Scientist: The target is a TfoX/Sxy family protein from Rhodobacterales, possibly a single domain of it: MSVSDADIAFARDLFSPLGRITHRKMMGGATLYADGALFGLVDGDGAIYLRARGALAEFLADEGAAQFTYERNSETISMGYWSLPESALDDPEQAAMLARRAVTEG

The starting design is a 68-residue minibinder: SLEQVARDFIETFSEMGFTDPEKDGELFKKQLKQFVEDLSPAEKKEVYRHVIQVAPKWKKLAQELINQ

Structure prediction before any mutation:
Amino acid sequence: MSVSDADIAFARDLFSPLGRITHRKMMGGATLYADGALFGLVDGDGAIYLRARGALAEFLADEGAAQFTYERNSETISMGYWSLPESALDDPEQAAMLARRAVTEG
Amino acid sequence: SLEQVARDFIETFSEMGFTDPEKDGELFKKQLKQFVEDLSPAEKKEVYRHVIQVAPKWKKLAQELINQ
């Protein structure tokens, strides 16, 4: 499935405290940028992921985040993107804090 | 910048494991066109030229997009 305009708009609005949020469509989803810095993506189902490695990735994994995956030639490929915690979907301050970490640590 | 757009595309596309122009070339062209769909024709061509510079193995495919 491909990402809806509504899911993109939700993500852009959620992260708006971070700065100017832009997106680019790719692979059925969209990449997200804050003032030009890549920090996350929205998949085709509307799930939001943050770009993360090291401490941020460990934190998100400890919070129960799922790593973004996709299928290629019958293989499952994992990327350095981790789902946004459910609590952050209702908490723009938390969402912005985590996304700021993605920009600086990612 | 239009160079950064090219770098962002290449980084994301390769992170997804698409690294072989023979196998992934049609997907490369499709996804790059989608990635820059909101840009003017002149801006698109500039992005495609930057792709050639930052990722030469994709040169033939990016040149095909320039020539459209």
């Amino acid at each position: 499935m491909s990402v809806s305009d509504a899911d993109i708009a939700f993500a852009r609005d959620l992260f708006s405290p971070l700065g100017r949020i832009t997106h680019r469509k790719m692979m059925g989803g969209a990449t997200l940028y804050a003032d030009g810095a890549l920090f996350g993506l929205v998949d085709g189902d509307g799930a939001i992921y943050l770009r993360a490695r090291g401490a941020l990735a460990e934190f998100l994994a400890d919070e129960g985040a799922a790593q973004f995956t996709y299928e290629r030639n019958s293989e499952t490929i994992s990327m350095g993107y981790w789902s946004l915690p459910e609590s952050a979907l209702d908490d723009p301050e938390q969402a912005a804090m985590l996304a700021r970490r993605a920009v600086t640590e990612g | 910048s239009l160079e950064q757009v090219a770098r962002d595309f290449i980084e994301t596309f390769s992170e997804m494991g698409f690294t072989d122009p023979e196998k992934d070339g049609e997907l490369f062209k499709k996804q790059l066109k989608q990635f820059v769909e909101d840009l003017s024709p002149a801006e698109k061509k500039e992005v495609y030229r930057h792709v050639i510079q930052v990722a030469p193995k994709w040169k033939k495919l990016a040149q095909e997009l320039i020539n459209q």

All structures here are models, and every effect on binding is a prediction drawn from them rather than a measurement.

What does F9L do in the binder's first helix?

Colleague: It is predicted to bind worse. Phe9 rests against the target's Met26, whereas leucine finds no stable partner. Elsewhere, the binder's Asp8 gains the target's Leu38, but its Val5, Glu15 and Phe18 lose contact with Arg24, Arg51 and Tyr70, respectively. Leucine may be too short to reach Met26 and keep the helix seated. The starting design remains our template.

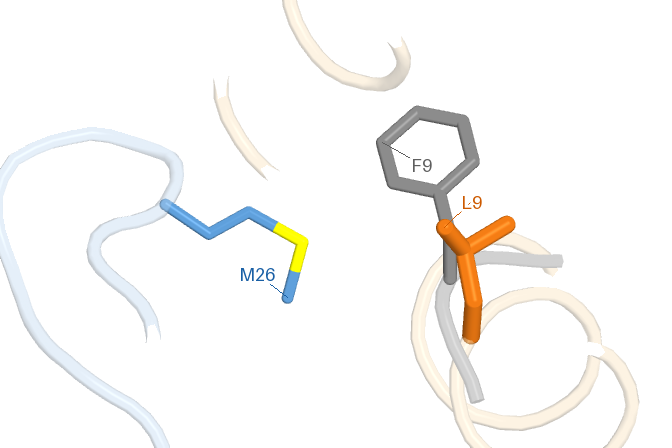
F9L beside the target's Met26, with the old side chain in gray, the new one in orange and target residues in blue. Each close-up shows one of several predicted models, with close polar atoms joined by dashes; some don't hold up in repeat predictions, and the text doesn't count them.

Scientist: What about Q34I, in the second helix?

Colleague: Predicted affinity is higher. Both glutamine and isoleucine lie against the target's Lys25, so the partner is unchanged. Although lysine has a charged tip, its stalk is hydrocarbon, and isoleucine may cover that stalk better than a polar amide does. Q34I goes into the template.

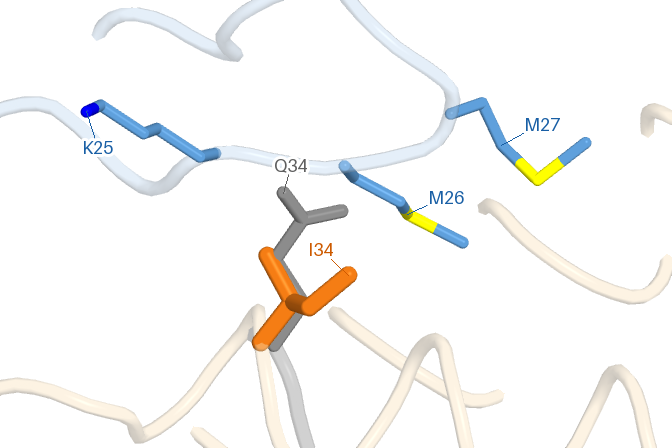
Q34I with the target's Lys25, Met26 and Met27.

Scientist: And E15L, back in the first helix?

Colleague: That mutant underperforms in silico. In the template, Glu15 only grazes the target's Met79, and leucine makes similarly glancing contact with Met79 and Tyr70. The mutation probably trades a well-solvated charge for a hydrophobic group with little to bury itself against. We keep Glu15.

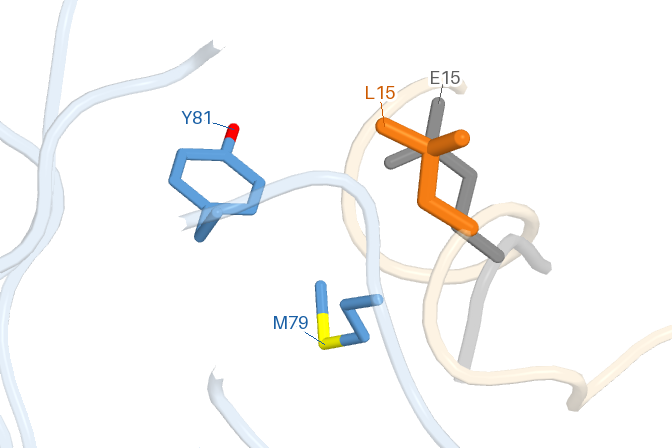
E15L near the target's Met79 and Tyr81.

Scientist: How does M16F fare next door?

Colleague: It is predicted to bind better. Met16, at the end of the first helix, contacts the target's Met27, Tyr70 and Met79 and makes a backbone hydrogen bond to Tyr70. Phenylalanine keeps all of that and also reaches Phe68. A broad, rigid ring seems well suited to this cluster of methionines and aromatics, and the template takes on Phe16.

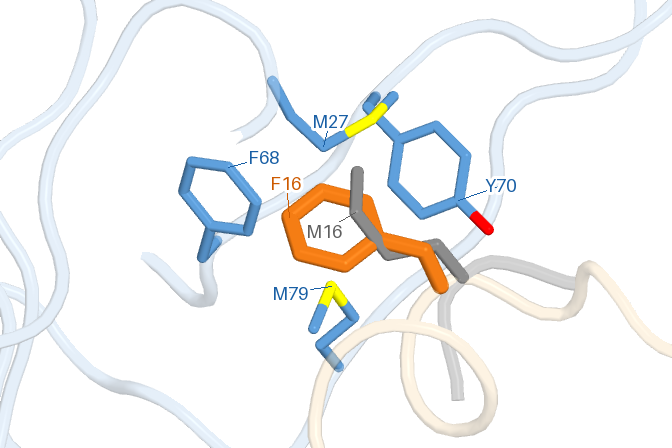
M16F among the target's Met27, Phe68, Tyr70 and Met79.

Scientist: What happens with L27Y in the second helix?

Colleague: Predicted affinity is essentially unchanged. Leucine and tyrosine both lean on the target's Met27. The binder's Phe13 now touches Met27 too, and its Glu15 settles against Met79, but these additions bring no clear benefit. Leucine apparently does enough here, so it stays.

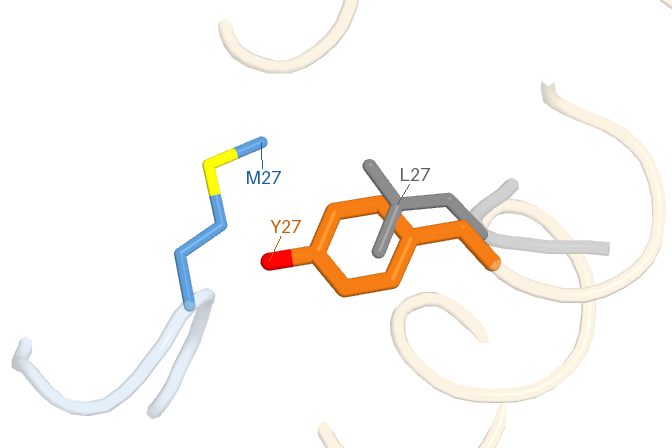
L27Y next to the target's Met27.

Scientist: Suppose we add a hydroxyl to the ring at position 16, with F16Y?

Colleague: The mutant outperforms the template in silico. Tyrosine sits among the same target residues as phenylalanine: Met27, Phe68, Tyr70 and Met79. Yet the backbone hydrogen bond to Tyr70 disappears, as does a hydrogen bond from the binder's Glu15 to the target's Tyr81, so the contacts don't account for the improvement. The hydroxyl might suit a partly exposed ring edge, but that is speculation. Tyr16 is carried forward.

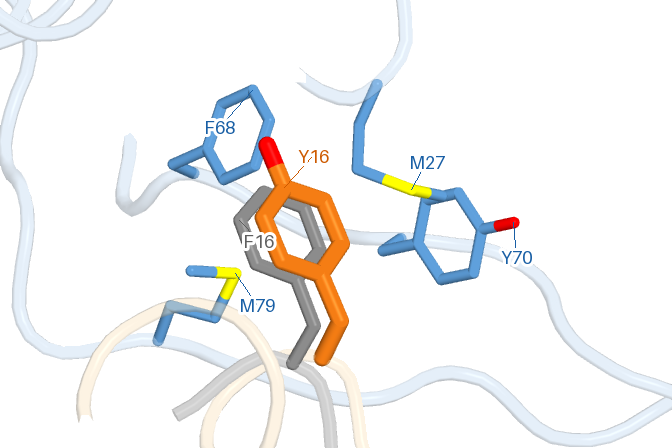
F16Y with the target's Met27, Phe68, Tyr70 and Met79.

Scientist: Does V5I change anything near the start of the first helix?

Colleague: It is predicted to bind about as well as the template. Valine lies against the target's Arg24, and isoleucine does the same. Both are branched and hydrophobic, and the extra carbon finds no new partner. We stay with Val5.

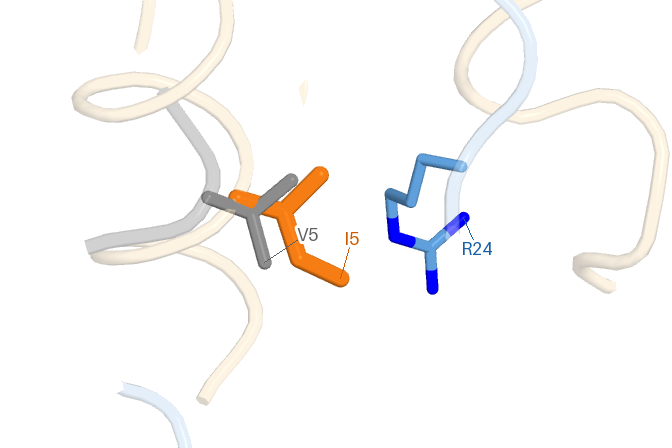
V5I beside the target's Arg24.

Scientist: What about G17N, in the loop after that helix?

Colleague: Predicted affinity is lower. Asparagine preserves the backbone hydrogen bond that Gly17 makes to the target's Arg72. The binder even gains a hydrogen bond from Glu15 to Tyr81 and a salt bridge from Asp24 to Arg72, so the contacts offer no reason for the drop. Glycine readily adopts backbone angles that strain most other residues, and this turn may prefer that freedom. Gly17 remains.

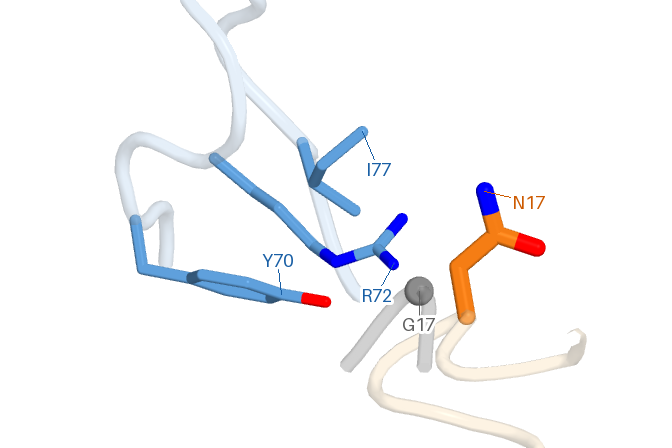
G17N near the target's Tyr70, Arg72 and Ile77.

Scientist: And L61Q, over in the fourth helix?

Colleague: It performs on a par with the template in silico. Neither leucine nor glutamine makes lasting contact with the target from there. The salt bridge between the binder's Asp24 and the target's Arg72 shows up in this mutant too, again without an overall advantage. The template keeps Leu61.

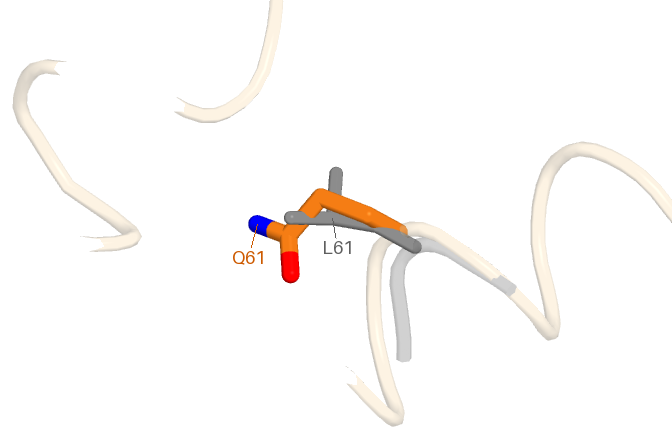
L61Q, with no target residue close enough to be drawn.

Scientist: Returning to position 9, how does F9Y do?

Colleague: Predicted affinity holds steady. Tyrosine rests on the target's Met26 just as phenylalanine does. Since leucine lost that contact and fared worse, the aromatic ring looks like the useful feature, with the hydroxyl making little difference. Aromatic faces often pair well with methionine's polarizable sulfur. We retain Phe9.

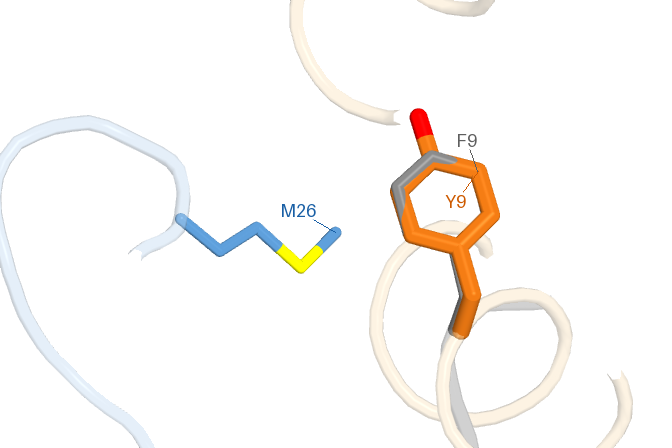
F9Y next to the target's Met26.

Scientist: What does F35D do in the second helix?

Colleague: It is predicted to bind far worse. Phe35 lies across the target's Arg24 and Met26 and makes a backbone hydrogen bond to Arg24. With aspartate, the binder has no reliable modeled position on the target, so I can't describe new contacts. A negative charge might seem a natural partner for arginine, but losing the large nonpolar surface and putting a carboxylate by Met26 probably costs much more than it could return. Phe35 stays.

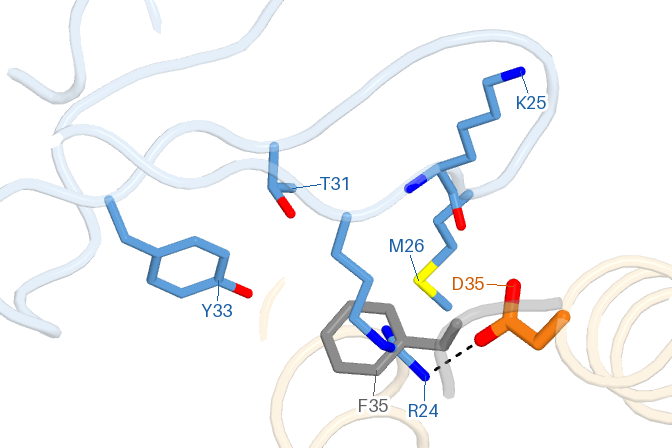
F35D with the target's Arg24, Lys25, Met26, Thr31 and Tyr33.

Scientist: What if E15L is made again, now that its neighbor is Tyr16?

Colleague: This version also underperforms in silico. Glu15 only skims the target's Ile77, Met79 and Tyr81, while leucine packs properly against Phe68, Met79 and Tyr81. The rest of the interface rearranges, with the binder's Asp8 reaching Leu38, Glu11 hydrogen bonding to Tyr81 and Thr12 meeting Thr31. However, its Tyr16 loses the target's Tyr70 and Met79, and its Phe18 loses Arg72. Leucine seems to win its contacts at the expense of more valuable ones nearby, and we keep the glutamate.

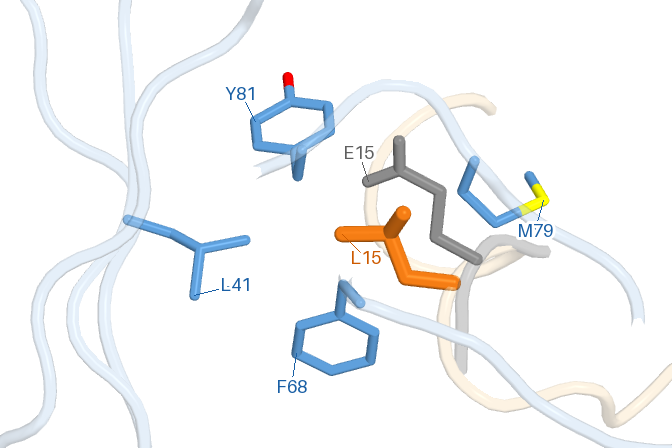
E15L with the target's Leu41, Phe68, Met79 and Tyr81, the old binder laid onto the new pose.

Scientist: How about T12L, a helical turn earlier?

Colleague: Predicted affinity goes up. Thr12 touches only the target's Met26, while leucine extends to Thr31, Leu38 and Tyr81 as well. The binder's Glu15 also closes in on Met79, although its Asp8 loses Tyr33. Leucine likely fills a largely hydrophobic space over the target's strands that the short, polar threonine leaves open, and it is generally more comfortable in a helix. T12L joins the template.

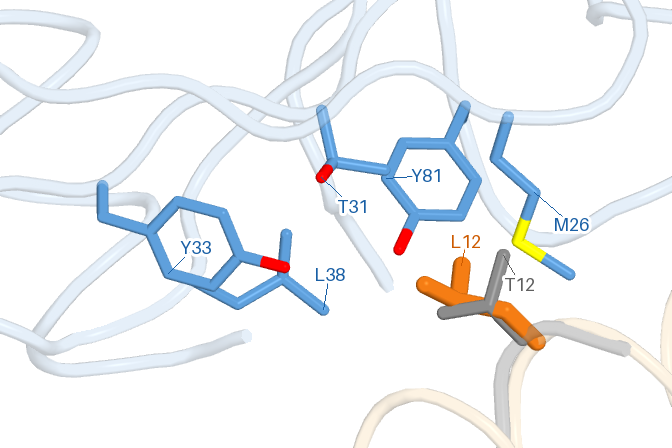
T12L among the target's Met26, Thr31, Tyr33, Leu38 and Tyr81.

Scientist: And leucine at position 16, with Y16L?

Colleague: That one is predicted to bind worse. Leucine keeps the target's Met27, Tyr70 and Met79 but falls short of Phe68, which methionine also missed. Both aromatic residues reach Phe68, and each beat the residue it replaced, which suggests that the site rewards a ring large enough to span the cluster. We hold on to Tyr16.

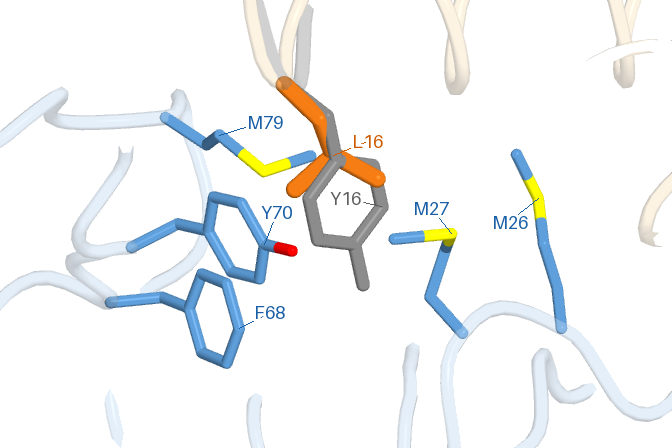
Y16L with the target's Met26, Met27, Phe68, Tyr70 and Met79.

Scientist: What about F35V, which keeps that position hydrophobic?

Colleague: Predicted affinity is much lower. Valine retains the backbone hydrogen bond to the target's Arg24 and still touches Met26, but it no longer packs against Arg24. Taken with the aspartate result, this suggests that the position needs a broad side chain covering both residues, and that being nonpolar is not enough. Valine's weaker preference for helices may add to the cost. Phe35 remains in the template.

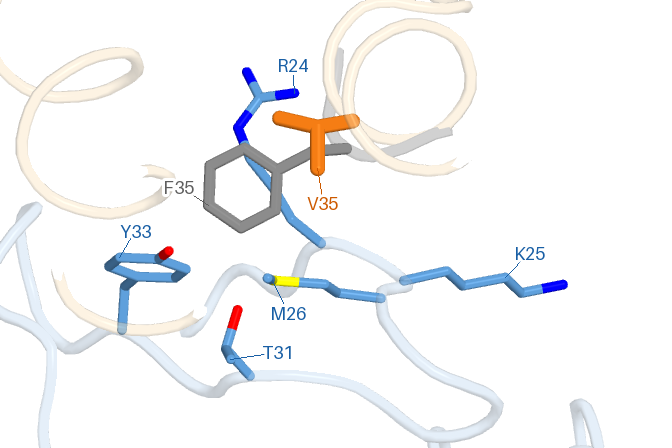
F35V with the target's Arg24, Lys25, Met26, Thr31 and Tyr33.

Scientist: And D38E, in the loop after the second helix?

Colleague: The mutant and the template come out about level in silico. Aspartate and glutamate each form a salt bridge with the target's Arg24, and the flexible arginine can presumably accommodate either length. The binder's Tyr16 also picks up Met26, with no evident payoff. Asp38 stays.

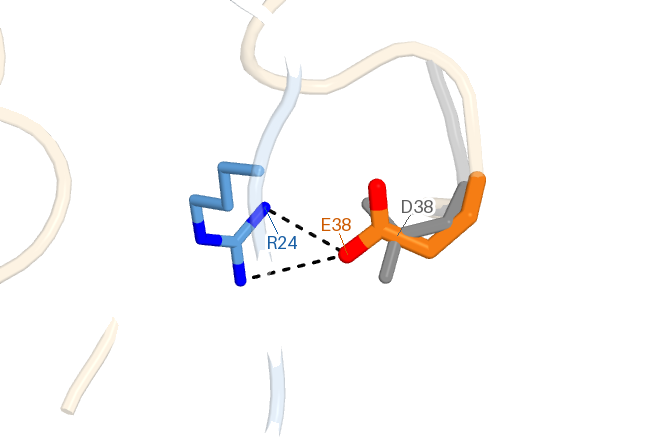
D38E beside the target's Arg24.

Scientist: Which design comes out best overall?

Colleague: The one carrying T12L/M16Y/Q34I. It is predicted to bind far better than the starting design, and its interface is modeled with confidence. Its sequence is: SLEQVARDFIELFSEYGFTDPEKDGELFKKQLKIFVEDLSPAEKKEVYRHVIQVAPKWKKLAQELINQ

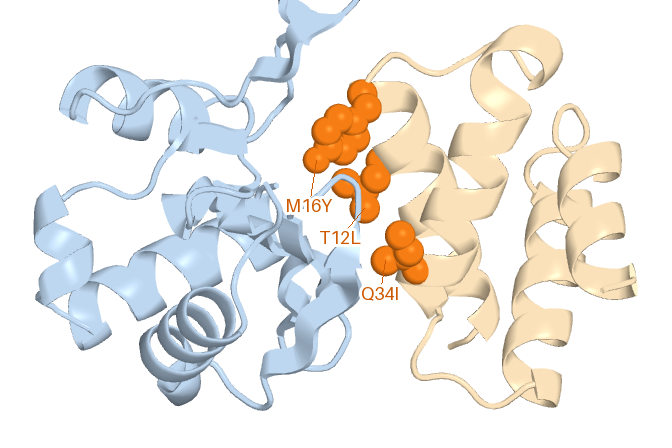
The whole final complex, with the target in pale blue, the binder in pale orange and the side chains that differ from the start as orange spheres.

Scientist: So what does this target want from a binder?

Colleague: The predictions favor two helices that lay well-fitted hydrophobic side chains around the target's Met26 and Met27. On the binder, that means phenylalanine at 35 to cover Arg24 and Met26, and phenylalanine or tyrosine at 9 against Met26. Position 16 does best with tyrosine, spanning Met27, Phe68, Tyr70 and Met79. Leucine at 12 bridges Met26, Thr31, Leu38 and Tyr81, and isoleucine at 34 lies along Lys25.

Around those, the models favor keeping glycine at 17, with its backbone bond to Arg72, and glutamate at 15. Position 38 pairs with Arg24 using either acidic residue, and positions 5, 27 and 61 tolerate the substitutions tried. The binder's Glu11 forms a salt bridge with Arg51, and its Phe13, Phe18 and Gln31 contact the central methionines, but their importance is untested.

The predictions argue most strongly against a small side chain at 35, whether charged or nonpolar. They also disfavor replacing the rings at 9 or 16 with leucine, or putting asparagine at 17. Finally, avoid adding hydrophobic contacts for their own sake: leucine is favored at 12, where it seems to fill a gap, but disfavored at 15, even when it packs against the target.